# Designing a minibinder against an N-acetyltransferase domain

The binder covers a surface made of strands, an adjoining helix and nearby loops, where hydrophobic side chains lie between acidic and basic ones. The target is an N-acetyltransferase domain-containing protein from Gammaproteobacteria, and the binder is a helical protein of 78 residues. All structures and effects described here are a structural model's predictions, unverified by experiment.

Target sequence: MDDTIDFLETAANCSLFHRISAYMTAELRESGHDQPEGSLTVADLQHAHAIFACRELSILGMIVVRLPADAEPARLYRLWIVPSARRSGIGRALMMQAERFVAGEGVQAIEFDTGQDLIPAVALYRSLDYKEKPFLERSPRSLLFRKSLASFQPEFERPTNTP

Starting binder: MTKEERREFKKKLVRLLKKIEPTLDEEQKKGLKELKMVLAHFFIEDDDEELFEELRRELKDPDSEAYKKIRKFIDSLS

A model of the two together, with the target as the first chain:
């Protein structure tokens, strides 16, 4: 079996996105957690980019990126990993691919909301250096994370490939 | 088709795509990714008979998205 992970990327308003979103919605409802908001409208989808992690035509997970109109941050939505592929690095890989896409579009920051009770996801975001914003701007049960991509600066003496 | 036949069809399709991918230029690889996107829609759930029959119908319908993507990709190999 080939373990290579391909990233398939396209405009988010596609049939694959809708089918995977239905699985995500059903799973969240079954676990009694939050439902996928609500905040990603049909109009938002027309300006959003989907990234799918795939192995041998099998989908392992998805993330959606909405690019801003101006100097605002990009927003992330719908990070979901099929149950059988969890705890295998797919979530980190999708987040990093989304960051590469956003940076490649010249956007300098990423923001998104997440439920504070989603412990593995929150731990992932913190491990990728996302910073929490003040809770007063958000729903009591959500965390807002932000990361500046513009903090990548050339340094005169910085070694390449520093661990 | 039986469950085993559907799984073998997917395996053959994967093998074919793996065989041709190294021979593609960058534009052809972009077309292959678009084709994979359409095909992956039908393989989200392992062995879904309804989705497989939908794929079979689309592969025979010249106006379907799957057929158009396959045709476009095949034409790009010339």
């Amino acid at each position: 079996m080939d373990d290579t992970i391909d990233f398939l990327e396209t405009a988010a308003n596609c049939s694959l996105f809708h089918r995977i979103s239905a699985y995500m919605t059903a799973e969240l409802r079954e676990s009694g957690h939050d439902q996928p908001e609500g905040s990603l409208t049909v109009a938002d989808l027309q300006h959003a980019h989907a990234i799918f992690a795939c192995r041998e035509l099998s989908i392992l997970g998805m993330i959606v990126v909405r690019l801003p109109a101006d100097a605002e941050p990009a927003r992330l939505y719908r990070l979901w990993i099929v149950p059988s592929a969890r705890r295998s690095g797919i979530g980190r890989a999708l987040m990093m691919q989304a960051e590469r896409f956003v940076a490649g579009e010249g956007v300098q920051a990423i923001e998104f909301d997440t439920g504070q009770d989603l412990i593995p996801a929150v731990a992932l975001y913190r491990s990728l250096d996302y910073k929490e914003k003040p809770f007063l701007e958000r729903s009591p049960r959500s965390l807002l994370f932000r990361k500046s991509l513009a903090s990548f600066q050339p340094e005169f003496e910085r070694p390449t490939n520093t661990p | 088709m039986t469950k085993e036949e559907r799984r073998e069809f997917k395996k053959k399709l994967v093998r074919l795509l793996k065989k041709i991918e190294p021979t593609l230029d960058e534009e052809q690889k972009k077309g292959l990714k678009e084709l994979k996107m359409v095909l992956a829609h039908f393989f989200i759930e392992d062995d879904d008979e309804e989705l497989f029959e939908e794929l079979r119908r689309e592969l025979k319908d010249p106006d379907s998205e799957a057929y158009k993507k396959i045709r476009k990709f095949i034409d790009s190999l010339s």

At the start, the binder's first helix lies against target Glu56 and Leu57. Its second helix crosses target Leu8, Leu16 and Ile59, and the following loop reaches target Arg19 and Tyr23. Every mutation is in the binder, and each mutant is built on and compared with the best design so far, called the reference.

## 1. Glu45Asp

For binding to the target, Glu45Asp is predicted to be beneficial. The shorter loop residue still touches target Tyr23 but gives up its hydrogen bond to it, while binder Met37 gains contact with target Glu9. These contacts do not clearly explain the gain. The mutant becomes the reference.

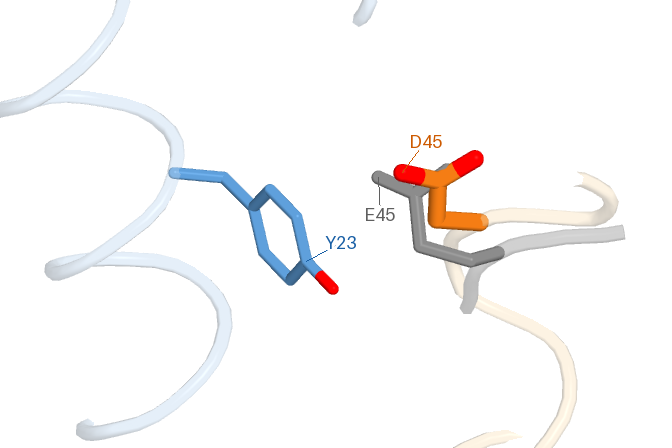
Glu45Asp beside target Tyr23, with the old side chain gray, the new one orange and target residues blue. Here and below, any dashes link polar atoms that lie close in one sampled model; the text goes by what most predictions agree on, which may be fewer bonds.

## 2. Val14Glu

With Val14Glu, predicted binding goes down. The glutamate, in the first helix, keeps valine's contacts with target Glu56 and Leu57 and adds a hydrogen bond to the Leu57 backbone. However, binder Lys18 loses its salt bridge to Glu56. Placing one carboxylate near another probably costs more than the hydrogen bond returns.

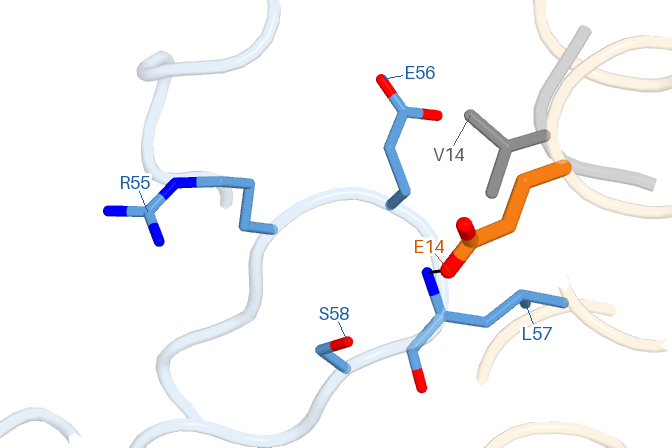
Val14Glu with target Arg55, Glu56, Leu57 and Ser58.

## 3. Leu17Phe + His41Asn + Phe43Leu + Asp45Glu

Relative to the reference, this combination is expected to reduce binding. Binder positions 17 and 43 both stay against target Leu57, and Asn41 trades contact with target Ser15 for Leu16. Position 45 leaves target Tyr23, and the salt bridge from binder Lys18 to target Glu56 disappears. No single mutation can be blamed.

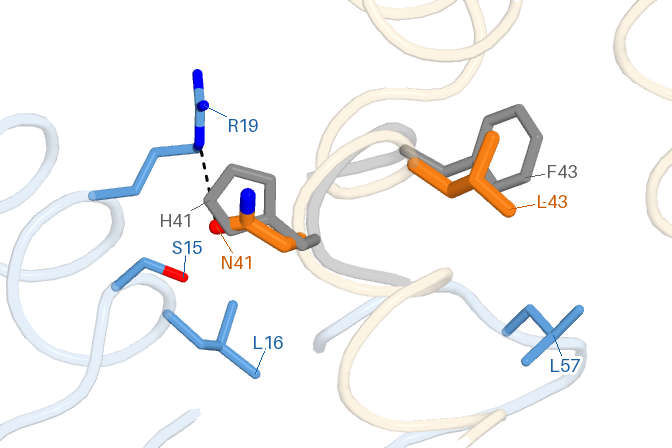
His41Asn and Phe43Leu with target Ser15, Leu16, Arg19 and Leu57.

## 4. Leu17Met + Met37Ala + Leu39Arg + His41Gln

It seems from the model that this mutant binds far less strongly than the reference, and it cannot be placed reliably on the target. Alanine removes most of a side chain that covered target Leu8, Glu9 and Thr10, while arginine puts a charge where leucine met target Leu57. Either could hurt, but the other mutations also alter interface residues.

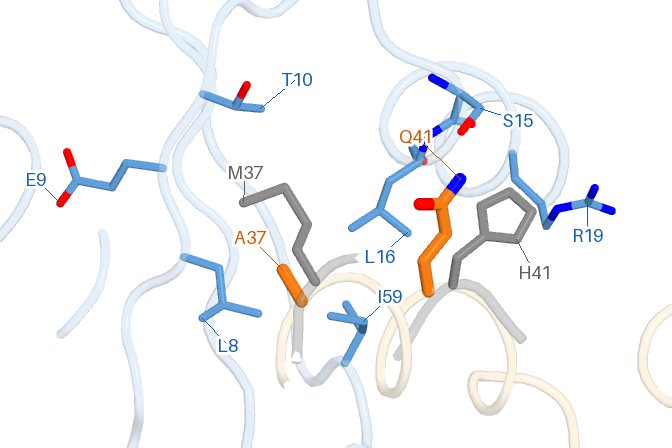
Met37Ala and His41Gln, laid onto the earlier design's pose, with target Leu8, Thr10, Ser15, Leu16 and Arg19.

## 5. Glu54Asp

Glu54Asp is neutral for predicted binding. The glutamate, in the binder's third helix, only grazes target Arg19, and the shorter aspartate makes no lasting contact. There is apparently little to lose here, and the reference keeps Glu54.

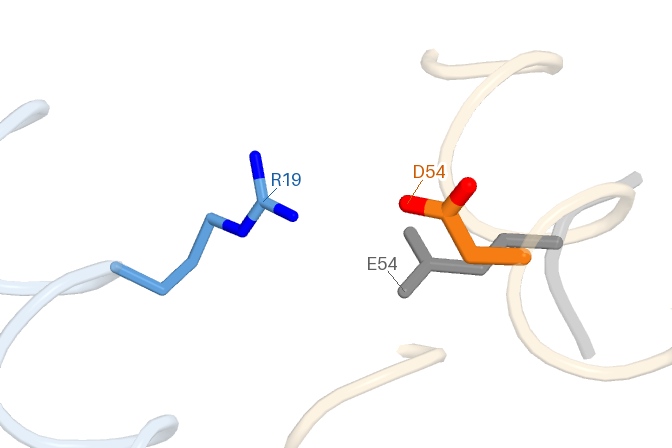
Glu54Asp near target Arg19.

## 6. Val14Ile + Met37Val + His41Ala + Ile44Leu

With these mutations, computed binding stays put. Binder Ile14 keeps valine's partners, Val37 trades target Glu9 for Leu16, and Leu44 extends its reach to target Leu16 and Ile59. Binder Ala41 touches Leu16 but gives up histidine's contacts with target Ser15 and Arg19. Gains and losses may cancel, and the reference is unchanged.

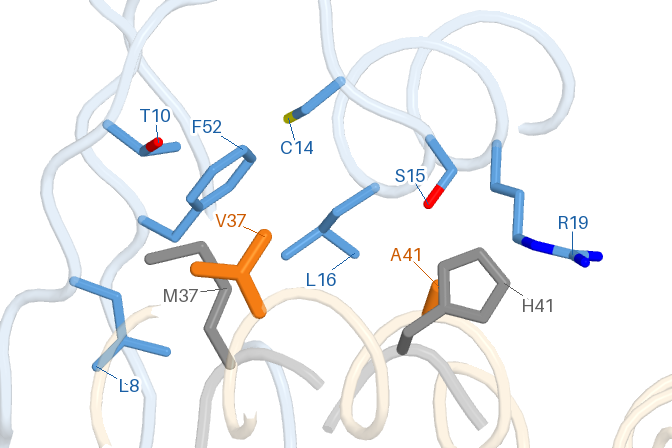
Met37Val and His41Ala with target Leu8, Thr10, Ser15, Leu16 and Arg19.

## 7. Leu13Phe + Leu17Trp + Lys33Trp + His41Trp

This set is predicted to reduce binding sharply, and the model finds no dependable arrangement for the complex. Large aromatics replace the leucines against target Leu57, the lysine against target Leu8, and the histidine against target Ser15 and Arg19. Crowding is plausible, though it cannot be traced to one position.

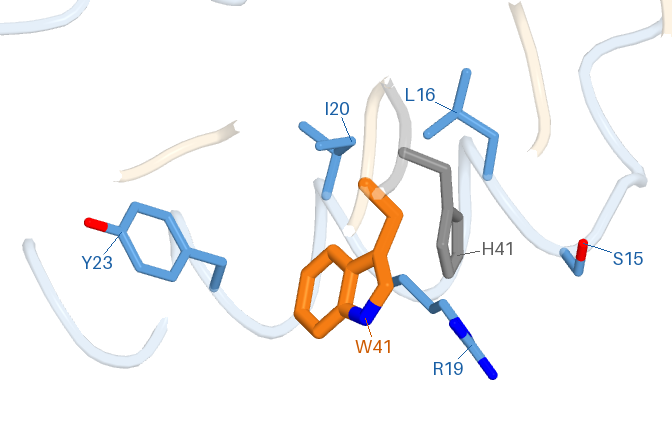
His41Trp with target Ser15, Leu16, Arg19, Ile20 and Tyr23.

## 8. Asp45Asn

The Asp45Asn mutant appears, in the model, to bind about as strongly as the reference. The amide only brushes target Tyr23, while binder Met37 picks up target Leu16. The negative charge at position 45 seems to contribute little. Asp45 stays.

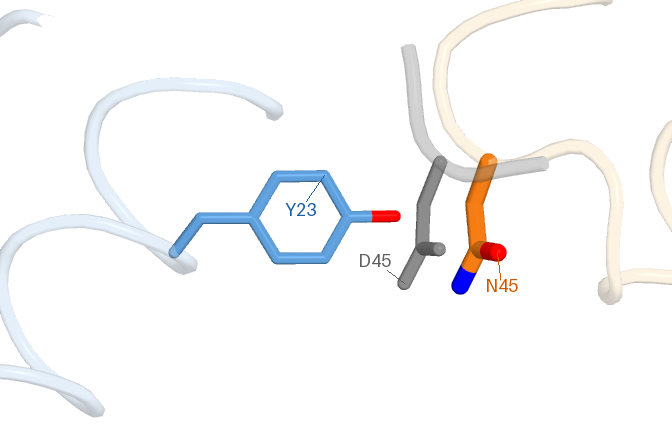
Asp45Asn beside target Tyr23.

## 9. Leu13Phe + Leu17Ala + Lys36Glu + Leu51Met

For predicted binding, this combination is highly detrimental, leaving the binder's placement uncertain. Binder Lys36 had formed a salt bridge with target Asp6, which glutamate would be expected to repel. The mutant also reshapes the leucines against target Leu57 and changes the one beside target Arg19, so charge reversal is only one possible cause.

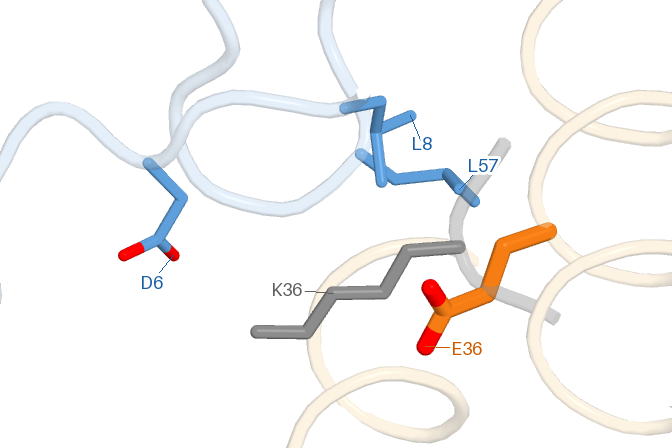
Lys36Glu with target Asp6, Leu8 and Leu57.

## 10. Leu51Arg

With Leu51Arg, modelled binding goes down. The leucine, in the third helix, rests against target Arg19. Arginine keeps that contact but brings its own positive charge close, so repulsion is the likely cost.

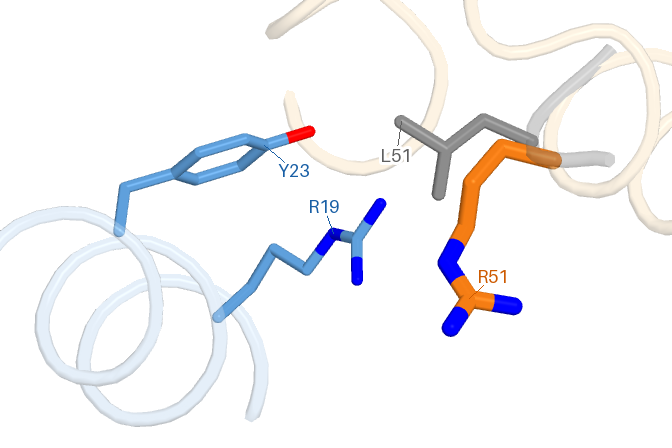
Leu51Arg with target Arg19 and Tyr23.

## 11. Phe43Tyr

Relative to the reference, Phe43Tyr is predicted to reduce binding. The ring, in the loop after the second helix, still meets target Leu57, but binder Lys18 and Met37 lose contact with target Glu56 and Glu9, respectively. The added hydroxyl finds no hydrogen-bond partner on the target and may suit this nonpolar spot poorly.

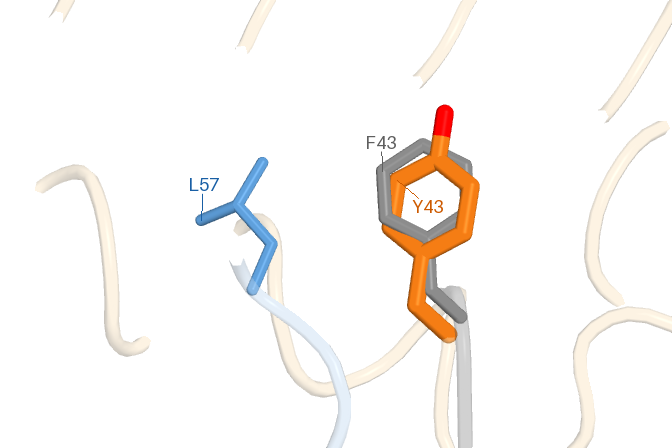
Phe43Tyr beside target Leu57.

## 12. Val14Ser

It seems from the prediction that Val14Ser binds more strongly than the reference. Serine still touches target Glu56 and Leu57, but the surroundings shift. Binder Lys18 trades its salt bridge with Glu56 for one with target Asp6, binder Lys33 hydrogen-bonds to the target Glu9 backbone, and binder Met37 reaches target Leu16. A small, uncharged residue may let the helices settle better. This mutant becomes the reference.

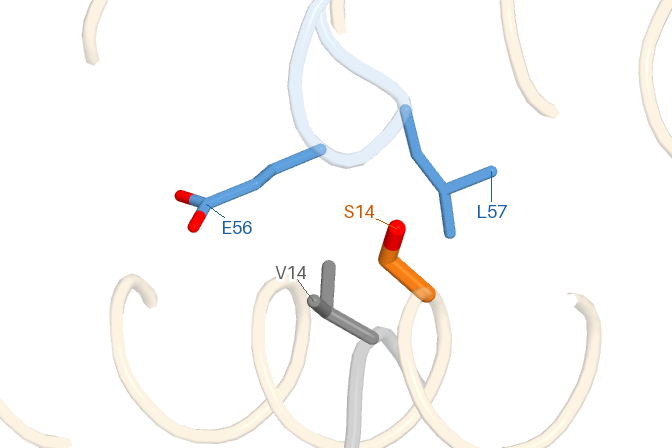
Val14Ser with target Glu56 and Leu57.

## 13. Ala40Tyr

For binding to the target, Ala40Tyr is computed to be neutral. Alanine, in the second helix, touches target Leu16 and Ile59. Tyrosine also reaches target Leu8, Cys54 and Leu57, while binder Lys36 loses Leu8. There is apparently room for a ring, but no net benefit, and Ala40 stays.

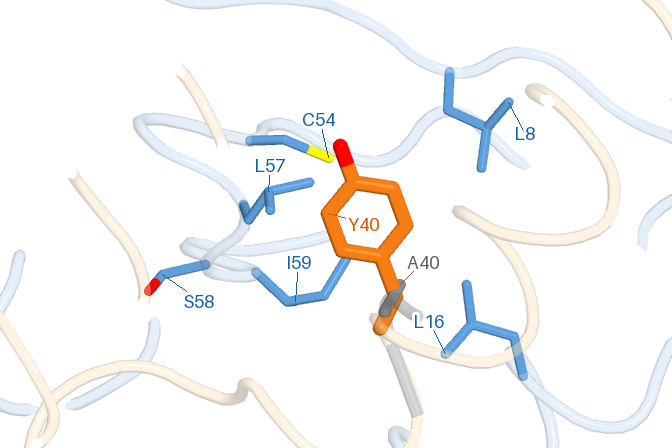
Ala40Tyr with target Leu8, Leu16, Cys54, Leu57 and Ile59.

## 14. His41Val

With His41Val, predicted binding falls steeply. In the current reference, the histidine hydrogen-bonds to target Ser15 and the Leu16 backbone, and its own backbone bonds to target Arg19. Valine touches the same residues but makes none of those bonds. The backbone pairing of binder Phe43 with target Ile59 also goes, as does the bond from binder Lys33 to target Glu9.

Alanine was tolerated in mutant 6, but alongside other mutations and before histidine had this network. Polar bonding at position 41 therefore seems to matter in the present arrangement.

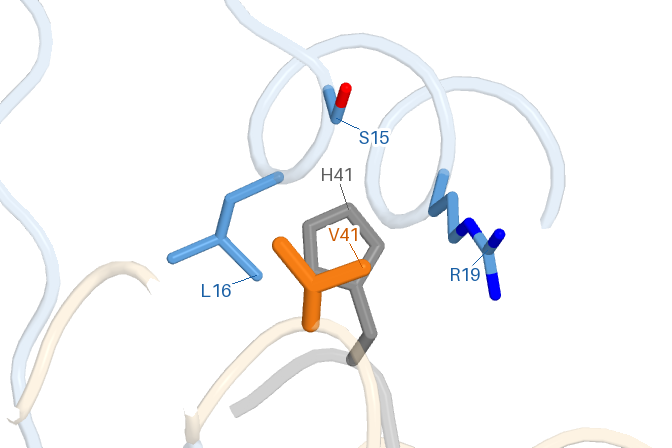
His41Val with target Ser15, Leu16 and Arg19.

## 15. Lys10Arg + Ser14Ile + His41Ala + Asp45Glu

This combination is expected to reduce binding greatly. Binder Arg10 keeps the hydrogen bond to target Ser58 and adds one to the Glu56 backbone, and binder Glu45 touches target Tyr23. But Ala41 loses histidine's hydrogen bonds, and the links to target Asp6 and Glu9 that arrived with Ser14 vanish. This fits mutants 12 and 14, without isolating a cause.

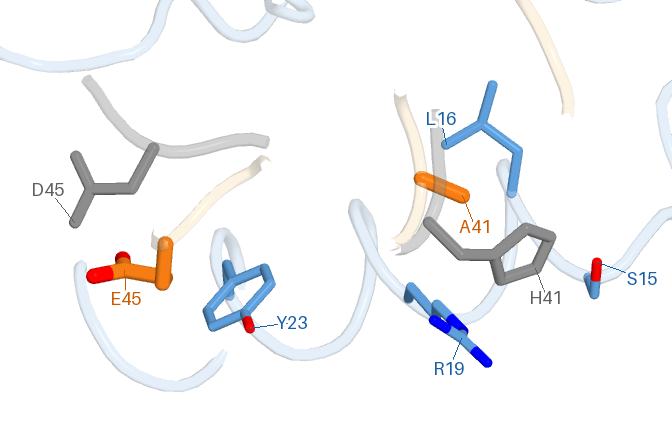
His41Ala and Asp45Glu with target Ser15, Leu16, Arg19 and Tyr23.

## 16. Asp25Asn + Met37Leu + His41Asn + Asp45Lys

In the model, this mutant seems to bind more strongly than the reference. Binder Asn41 preserves the hydrogen bonds to target Ser15 and Arg19, Leu37 covers target Leu8 and Thr10, and position 25 remains off the interface.

The largest rearrangement is in the loop. Where Asp45 had no lasting contact, Lys45 pairs its backbone with target Ile59 and lies against target Leu60 and Val82. Binder Asp46 now reaches target Val82 and Ser84. The wider footprint may explain the gain, though no mutation can take sole credit. All are carried into the new reference.

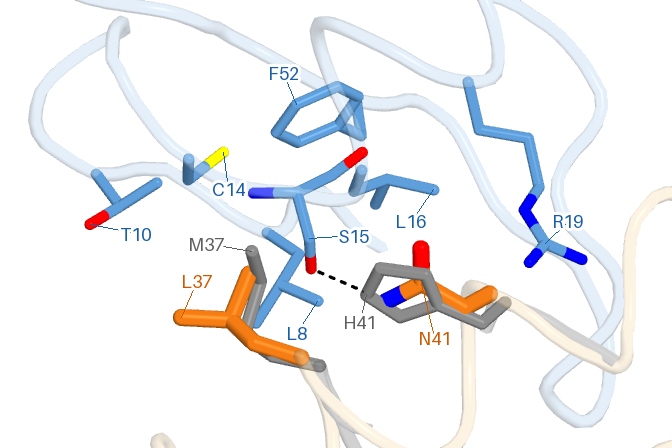
His41Asn and Met37Leu with target Leu8, Thr10, Ser15, Leu16 and Arg19.

## 17. Ile44Ser

For predicted binding, Ile44Ser is strongly detrimental. The isoleucine lies against target Arg19, Tyr23 and Ile59. Serine hydrogen-bonds to Tyr23 but loses the others, and binder Lys45 shifts from target Ile59, Leu60 and Val82 to Tyr23. Since leucine was tolerated in mutant 6, hydrophobic bulk here probably anchors the loop.

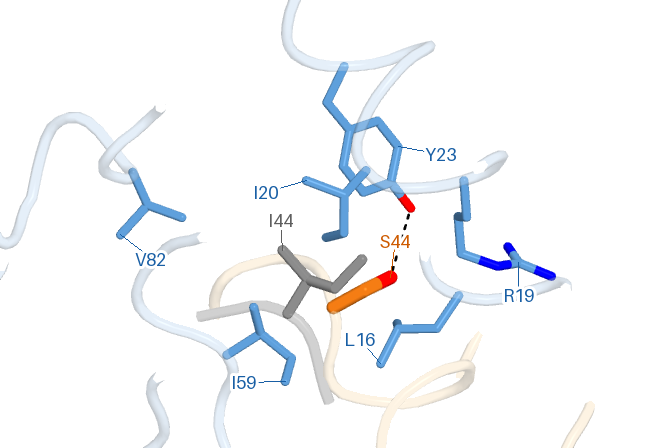
Ile44Ser with target Arg19, Tyr23, Ile59 and Val82.

## The best design and what the target wants

Mutant 16 is the best design, with a confidently modelled interface and much better predicted binding than the start. It carries Val14Ser + Asp25Asn + Met37Leu + His41Asn + Glu45Lys.

Final binder: MTKEERREFKKKLSRLLKKIEPTLNEEQKKGLKELKLVLANFFIKDDDEELFEELRRELKDPDSEAYKKIRKFIDSLS

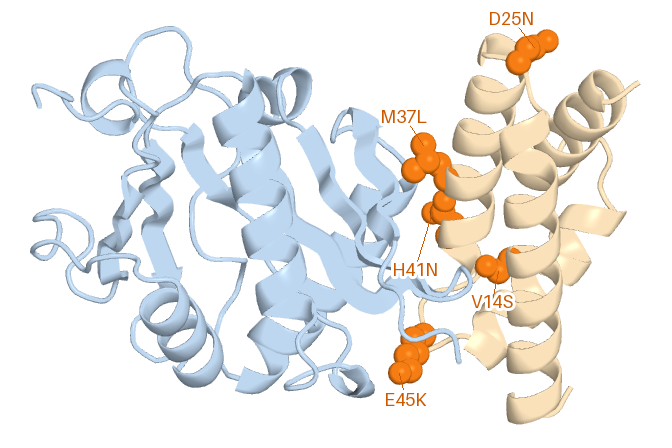
The final complex, with the target pale blue, the binder pale orange and side chains that differ from the start as orange spheres.

The predictions favor nonpolar cover for target Leu57 from binder Leu13, Leu17 and Phe43, and for target Leu8 from an aliphatic residue at 37. They favor a hydrophobic side chain at 44, between target Arg19, Tyr23 and Ile59. Position 14 does best with small, neutral serine, and position 41 with histidine or asparagine able to bond to target Ser15.

At the edges, the best model has binder Lys18 paired with target Asp2 and Asp6, and binder Glu54 with target Arg19. Its loop pairs backbone to backbone with target Ile59 and extends to Val82 and Ser84.

The predictions argue against like charges near target Glu56 or Arg19, tyrosine at binder position 43, valine at 41 and serine at 44. Several bulky aromatics at once also fare badly, and extra contact alone, as with tyrosine at 40, brings no predicted gain.